Mutating a nanobody against a bacterial DUF1987 protein

The target was a bacterial DUF1987 domain-containing protein, possibly just one domain of it, and the binder was a nanobody (VHH). Every structure and binding effect described here was computed, and none was measured. Residues are numbered sequentially along each chain, without an antibody numbering scheme.

Target sequence: MDNLDITATETTPEIKFDFSNHHFLFGGESYPEHSDEFYRPILESIQQYSQNDSNEPATFVFKLTYFNSSSARVLMKLFELIDEMGENREINVEWHYHEEDDTMEEFGEDFSDDIENANFKLMSYSDD

Starting nanobody: QVKLEESGGGLVQAGGSLRLSCAASGRTLSLFEVGWFRQTPGKERELVAAIAWSGTRTHYADSVKGRFTISRDNAKSTVYLQMNSLKPEDTAVYYCAAVDMKTLQTYWGPGTQVTVSS

Folding the sequences together gives this model.
């Protein structure tokens, strides 16, 4: 599979998928005008990856600072796919949030509560 | 859960101003994404403006940009739409919609009529 690299915009996150190293980054803010159009190729690439018979651990990194409701619905679907992959391979999820952002921490906790088959880790950061 | 009620609609002359309010009862709006929609007979309901649950991001339809301002007061559980420089084509029923960001459930108000006379 070819890597997926999407540069962040004011309304869409950076997407950096390195399939050979099993590393998947989502960073920035997500409130695209048409979320299904933005996310369709992204979800399709992960679905295709999930059919891979690799034994390698995979890591999904979320460094989101904001997301709207339509993006949140995509995140829920994405976490369902991630959890499904974790049934038969090691999957690590990192949810990064600013230490002063109680709301983003709470969203990470809520998503984590629904994950059964992956190692979901909440990771705070500071400005310095 | 959450009940929404719009107010502030009515009849206004072109070039005038109105301020719509969307008041929530049952829960605060602090973790709700809120939008204003409008609908005219024979057309689809369209998004007019939206405001983030944090209050830091707003979005406006091109047809209202520069004329309308969305804002929120979480202490009053209320979201506002300030409508300036009103045109006859702004005539519609205006609806408030709120999405609970924890459950993704959407709540709608019953709507308020705005009529702009030429």
């Amino acid at each position: 599979m070819d890597n997926l690299d999407i540069t962040a915009t004011e309304t869409t996150p950076e997407i950096k998928f390195d399939f050979s190293n099993h590393h998947f980054l989502f960073g920035g803010e997500s409130y695209p005008e048409h979320s299904d159009e933005f996310y369709r190729p992204i979800l399709e690439s992960i679905q295709q990856y999930s059919q891979n018979d690799s034994n390698e651990p995979a890591t999904f990194v979320f460094k989101l600072t904001y997301f709207n409701s339509s993006s949140a619905r995509v995140l829920m679907k994405l976490f369902e796919l991630i959890d499904e992959m974790g049934e038969n391979r090691e999957i690590n999820v990192e949810w990064h949030y600013h230490e002063e952002d109680d709301t983003m921490e709470e969203f990470g906790e809520d998503f984590s509560d629904d994950i059964e088959n992956a190692n979901f880790k909440l990771m705070s950061y500071s400005d310095d | 859960q959450v009940k929404l009620e719009e107010s502030g609609g009515g009849l206004v002359q072109a070039g005038g101003s109105l301020r719509l309010s969307c008041a929530a009862s049952g829960r605060t709006l602090s973790l709700f994404e809120v939008g204003w929609f409008r609908q005219t007979p024979g057309k689809e309901r369209e998004l007019v403006a939206a405001i983030a649950w944090s209050g830091t991001r707003t979005h406006y339809a091109d047809s209202v940009k520069g004329r309308f301002t969305i804002s929120r007061d979480n202490a009053k559980s209320t979201v506002y739409l300030q409508m300036n420089s009103l045109k006859p084509e702004d005539t519609a029923v205006y609806y408030c919609a709120a999405v609970d960001m924890k459950t993704l459930q959407t709540y709608w108000g019953p709507g308020t009529q705005v009529t702009v006379s030429s």

The starting design met the target with all three CDR loops. In CDR1, L31 rested on target T103, and the binder's E33 hydrogen-bonded to target S69, including its backbone. CDR2 faced the target's loops: A52 lay against Y66, while R57 formed a salt bridge with E29 and leaned on Y31 and Y66. W53, also in CDR2, spanned target Y66 and the helical residues T103, M104 and F107, and hydrogen-bonded to the backbone of F67.

In CDR3, V99 touched target S69, and M101 nestled against F67, N68, S69 and F107. K102 paired with the target's acidic E106 and D110. L104 lay along the helical residues S69, A72, R73 and M76, with a backbone hydrogen bond to R73. Each design below added one mutation to the parent, meaning the best design up to that point.

1. The predicted outcome of R57->H for engagement of the target was an improvement. In CDR2, arginine had made a salt bridge with target E29 and packed on Y31 and Y66. Histidine kept the tyrosine contacts, hydrogen-bonded to E29 and also lay against it. Elsewhere, binder E33 settled against target S69, while W53 lost its hydrogen bond to the F67 backbone and L104 lost touch with S69. A compact, polar ring may suit this mixed aromatic and acidic patch better than a long, flexible cation. H57 was carried forward.

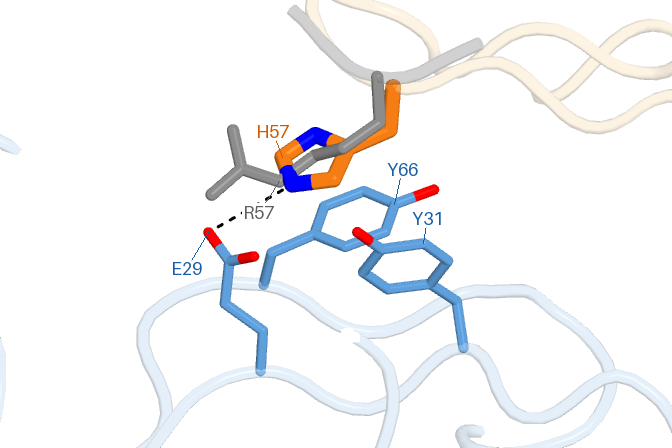
R57->H beside target E29, Y31 and Y66, with the old side chain in gray, the new one in orange and target residues in blue. Throughout, dashed lines are the polar contacts of just the one model drawn; the text follows the consensus of the predictions, so the two can differ.

2. With K102->S, predicted affinity for the target was far lower than the parent's. This CDR3 lysine had formed salt bridges with target E106 and D110, and serine is short and uncharged. Losing that attraction is a tempting explanation, but the mutant could not be placed reliably on the target, so its contacts could not confirm it. The parent was kept.

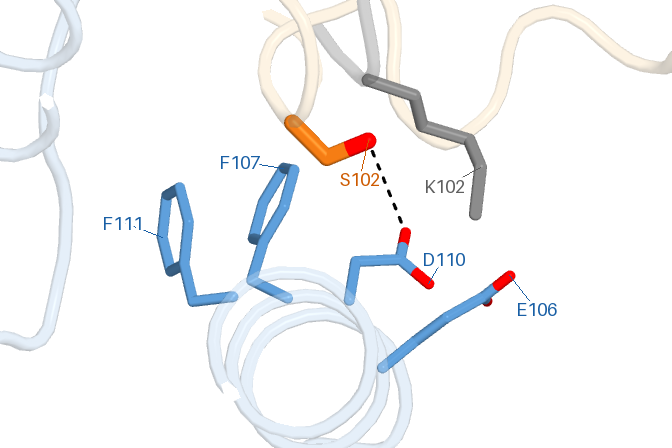
K102->S with target E106, F107, D110 and F111.

3. M101->L made the binder much less sticky toward the target in the model. Methionine had reached from CDR3 to target F67, N68, S69 and F107, whereas leucine retained only S69 and F107. Binder L104 also lost its backbone hydrogen bond to target R73. Both side chains are hydrophobic, so shape was probably the issue: slender, flexible methionine can follow a contour that branched leucine cannot. M101 stayed.

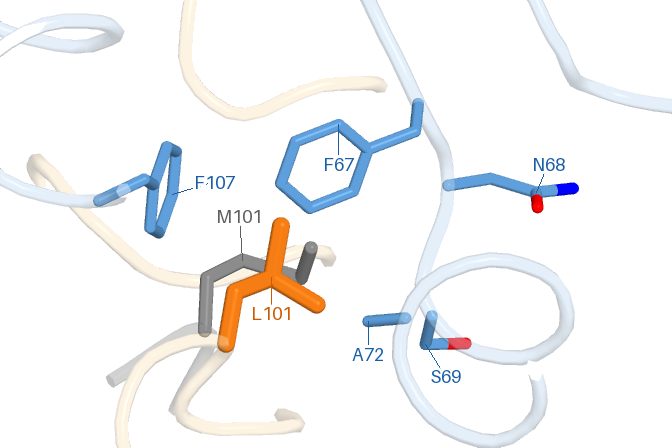
M101->L among target F67, N68, S69, A72 and F107.

4. For binding to the target, H59->A was predicted to be about neutral. In the parent, this CDR2 histidine rested against the target's E33, a loop residue. Alanine made no lasting contact, and binder D62 now sat near that same glutamate, bringing negative charges together. The histidine contact apparently contributed little. With no clear gain, the mutation was not adopted.

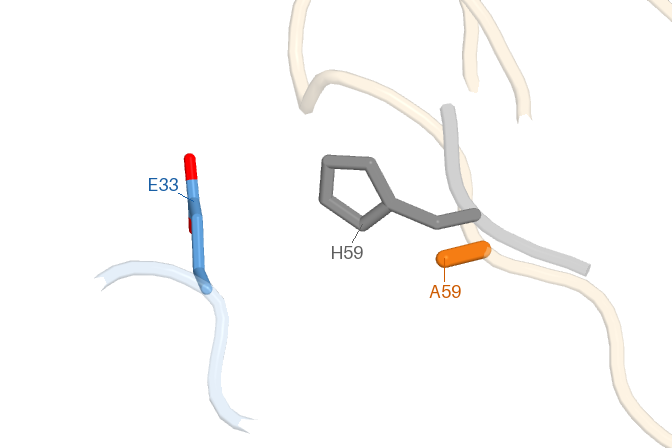
H59->A next to the target's E33.

5. The computed result of L104->G was a large loss in binding. The CDR3 leucine had covered target A72, R73 and M76 and made a backbone hydrogen bond to R73, while glycine held no stable contact. The binder shifted on the target: its E33 lost the packing and backbone hydrogen bond at S69, and H57 lost its hydrogen bond to E29. New contacts, from binder S30 to target E106 and from L31 to E106 and F107, did not compensate. Leucine seems to have helped anchor the whole pose, and it was retained.

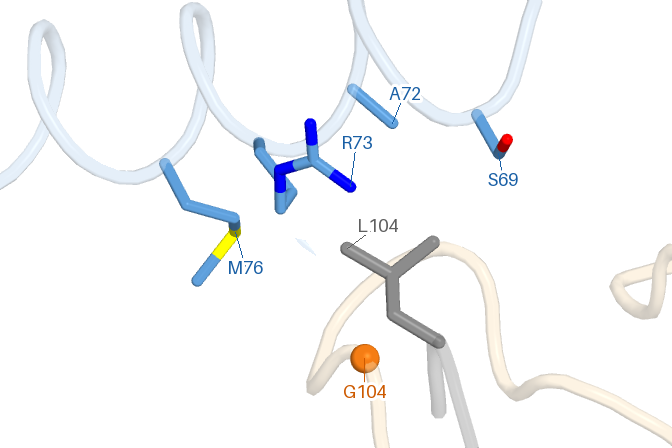
L104->G opposite target S69, A72, R73 and M76.

6. V99->D had a much lower predicted affinity than the parent. Like valine, the aspartate in CDR3 packed against target S69, and it added a hydrogen bond to that serine. However, the binder's E33 lost one of its own bonds to S69. A second carboxylate may have competed for the serine while paying the cost of shedding water, a reminder that a new hydrogen bond need not be a net gain. V99 remained.

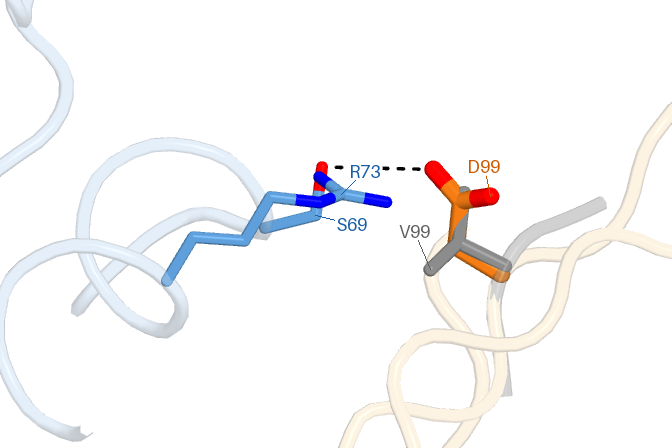
V99->D near target S69 and R73.

7. L104->W was predicted to leave the binder far less able to hold the target. Leucine had fitted against target A72, R73 and M76, but the tryptophan design gave no trustworthy bound structure to compare. The large, rigid indole may have been too bulky for this helical surface. The parent was unchanged.

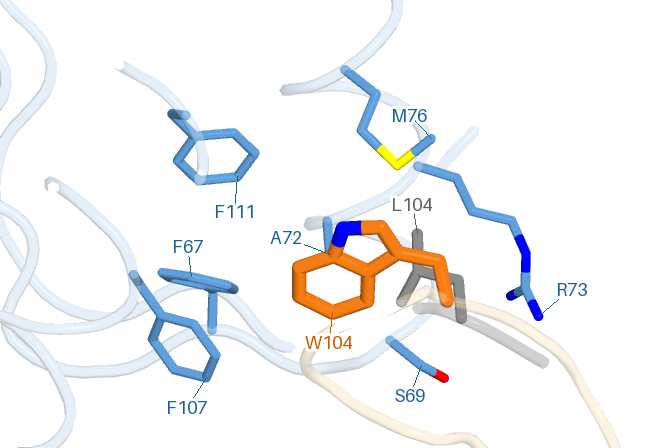
L104->W with target F67, S69, A72, R73, M76, F107 and F111.

8. A52->G was beneficial for predicted binding. Alanine in CDR2 had pressed on target Y66, and glycine only grazed it. Other residues gained, however: binder W53 recovered its hydrogen bond to the target's F67 backbone, S54 came to rest on Y66, and L104 regained S69. Removing the methyl group probably let the loop settle closer around the tyrosine, perhaps helped by glycine's backbone freedom. G52 was carried forward alongside H57.

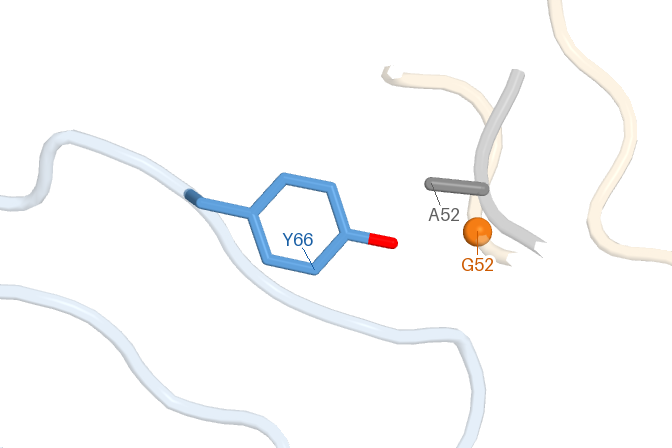
A52->G beside target Y66.

9. The modelled effect of L104->K on target engagement was a loss. Lysine kept the backbone hydrogen bond to target R73 and the contacts with A72 and M76, but gave up leucine's packing on S69 and R73. Its hydrocarbon stem may have partly imitated leucine, which would explain a milder setback than glycine or tryptophan had caused against the earlier parent. A positive tip is also an unlikely partner for a surface bearing arginine. L104 was kept.

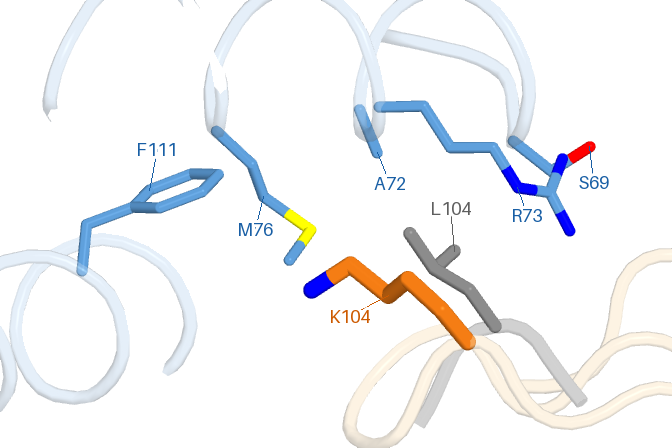
L104->K against target S69, A72, R73, M76 and F111.

10. For K102->D, computed affinity was similar to the parent's. The salt bridges to target E106 and D110 vanished, and the new aspartate sat near the like-charged D110. The contacts do not explain why this was tolerated. The result also undercuts the simple reading of K102->S: although the parents differed, loss of positive charge alone could hardly account for serine's poor showing. K102 stayed in place.

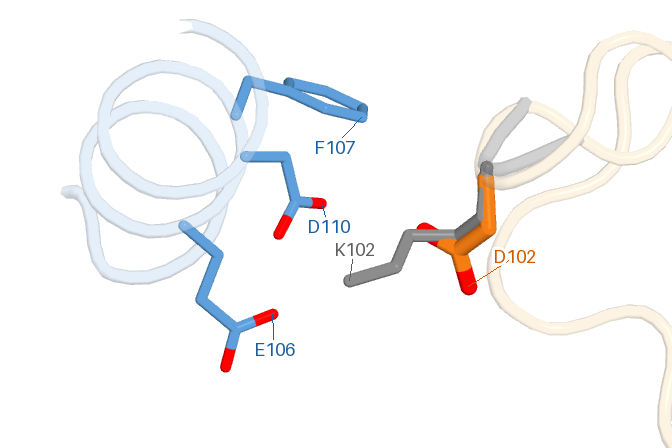
K102->D facing target E106, F107 and D110.

11. In the prediction, L31->A left the binder about as sticky as before. In this parent, the CDR1 leucine only brushed target T103, E106 and F107, and alanine had no persistent contact. Binder H59 also lost touch with the target's E33, and K102 lost its salt bridge to D110. These all seem to have been dispensable contacts. The mutation was not taken forward.

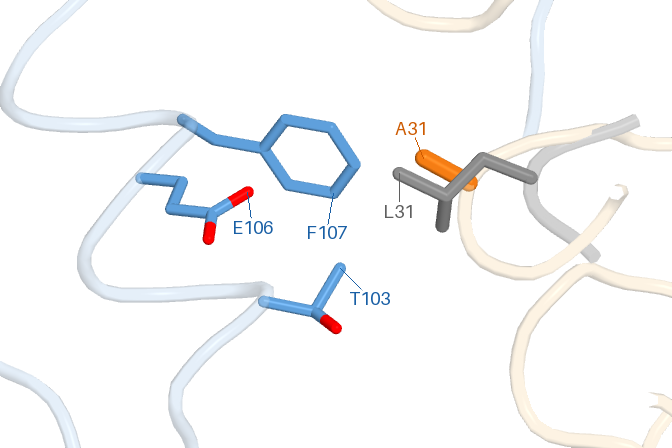
L31->A near target T103, E106 and F107.

12. V99->R was roughly neutral for modelled binding. Arginine preserved valine's packing on target S69 and added a hydrogen bond to it, but brought positive charge close to target R73. Binder E33 gained contact with N68, and K102 with E106. Meanwhile, L104 lost A72 and its backbone hydrogen bond to R73, and H59 left the target's E33. Gains and losses may have cancelled. Unlike aspartate, arginine spared the hydrogen bonds from binder E33 to S69, which could explain why it was tolerated. The parent kept V99.

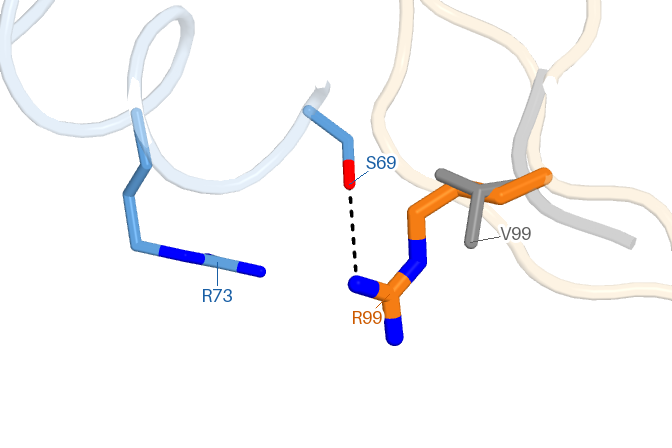
V99->R beside target S69 and R73.

13. The predicted consequence of G52->V was a large drop in binding. Valine packed on target Y66, which glycine had hardly reached, but binder W53 lost its hydrogen bond to the F67 backbone and S54 came away from Y66. Those same contacts had appeared when alanine became glycine. Together, the results suggest that a side chain here props CDR2 away from the target, costing more than its own contact earns. G52 was retained.

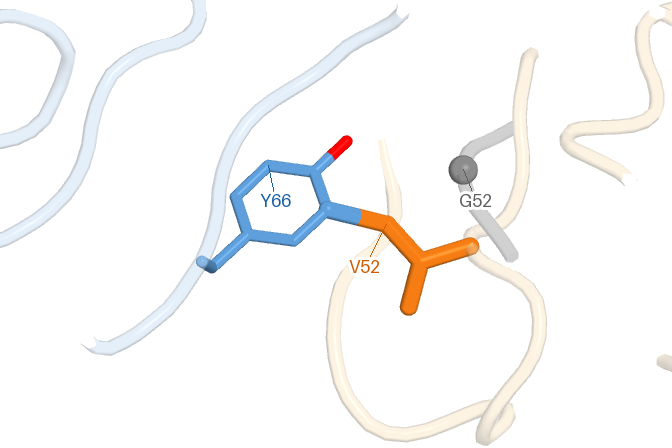
G52->V against target Y66.

14. With S54->V, expected affinity was close to the parent's. Serine and valine both rested on target Y66 from CDR2, and the mutant added contacts from binder L31 to target T103 and from K102 to E106. The position appeared to accept either a small polar or a small hydrophobic side chain. S54 was left as it was.

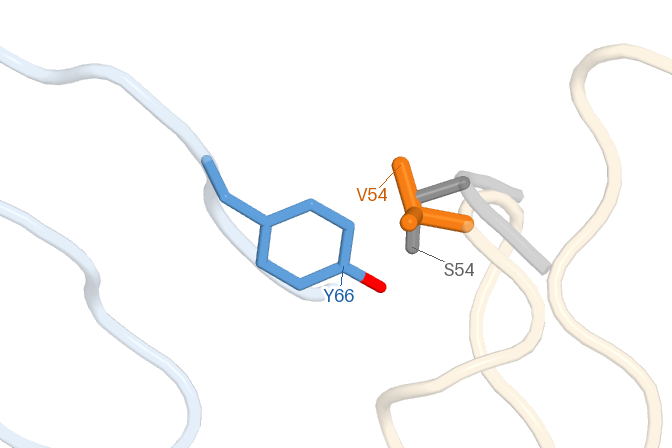
S54->V next to target Y66.

15. W53->P was predicted to weaken the binder's grip greatly. Tryptophan had stretched from CDR2 across target Y66, T103, M104 and F107 and hydrogen-bonded to the F67 backbone, whereas proline merely skimmed Y66. Binder S54 also lost Y66, L104 lost its backbone hydrogen bond to R73, and D62 approached the target's like-charged E33. A new contact between K102 and target E106 did not make up for this. Proline has no broad aromatic face or hydrogen-bond donor and restricts the backbone, and any of these could have mattered. W53 was kept.

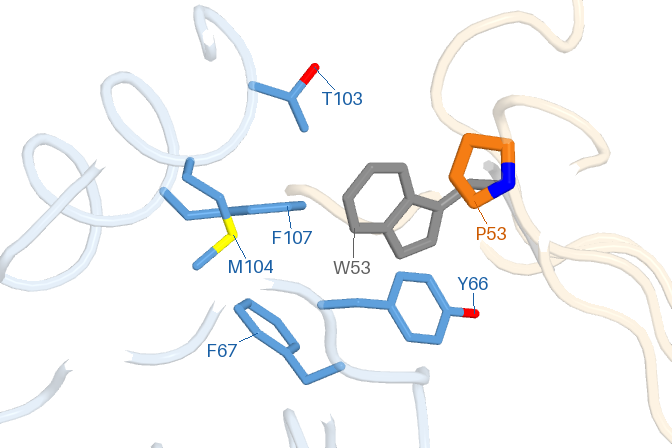
W53->P with target Y66, F67, T103, M104 and F107.

The best design overall was design 8, carrying R57->H + A52->G. Its predicted binding was far better than that of the starting design, and its interface was modelled with confidence.

Final nanobody: QVKLEESGGGLVQAGGSLRLSCAASGRTLSLFEVGWFRQTPGKERELVAAIGWSGTHTHYADSVKGRFTISRDNAKSTVYLQMNSLKPEDTAVYYCAAVDMKTLQTYWGPGTQVTVSS

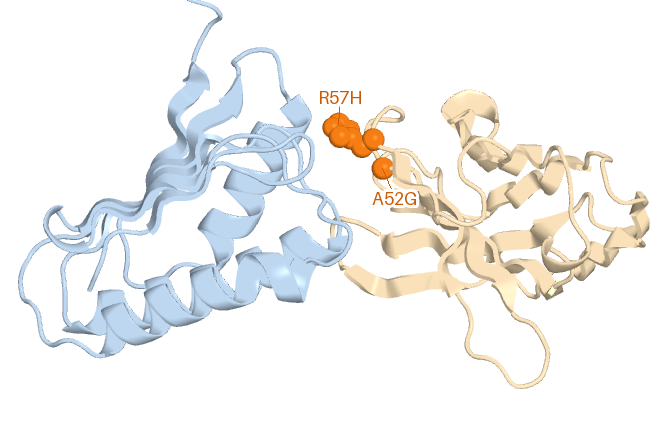
The whole final complex, with the target in pale blue, the binder in pale orange and the side chains that differ from the start as orange spheres.

For this target, the predictions favored an interface carried by three well-fitted hydrophobic binder residues. These were the broad aromatic W53 across target Y66, T103, M104 and F107, the flexible M101 between the F67 to S69 stretch and F107, and the medium-sized L104 on the helix bearing A72, R73 and M76. Around them, the predictions preferred glycine at binder position 52, leaving room for Y66, and histidine over arginine at 57, facing E29, Y31 and Y66. The binder's E33 was never mutated, but disturbing its hydrogen bonds to S69 coincided with large predicted losses.

Binder positions 31, 54 and 59 tolerated the substitutions tried, as did 99 with arginine and 102 with aspartate, though none brought a clear gain. The changes the predictions advised against were added bulk at 52, proline at 53, aspartate at 99, leucine at 101, serine at 102, and glycine, tryptophan or lysine at 104.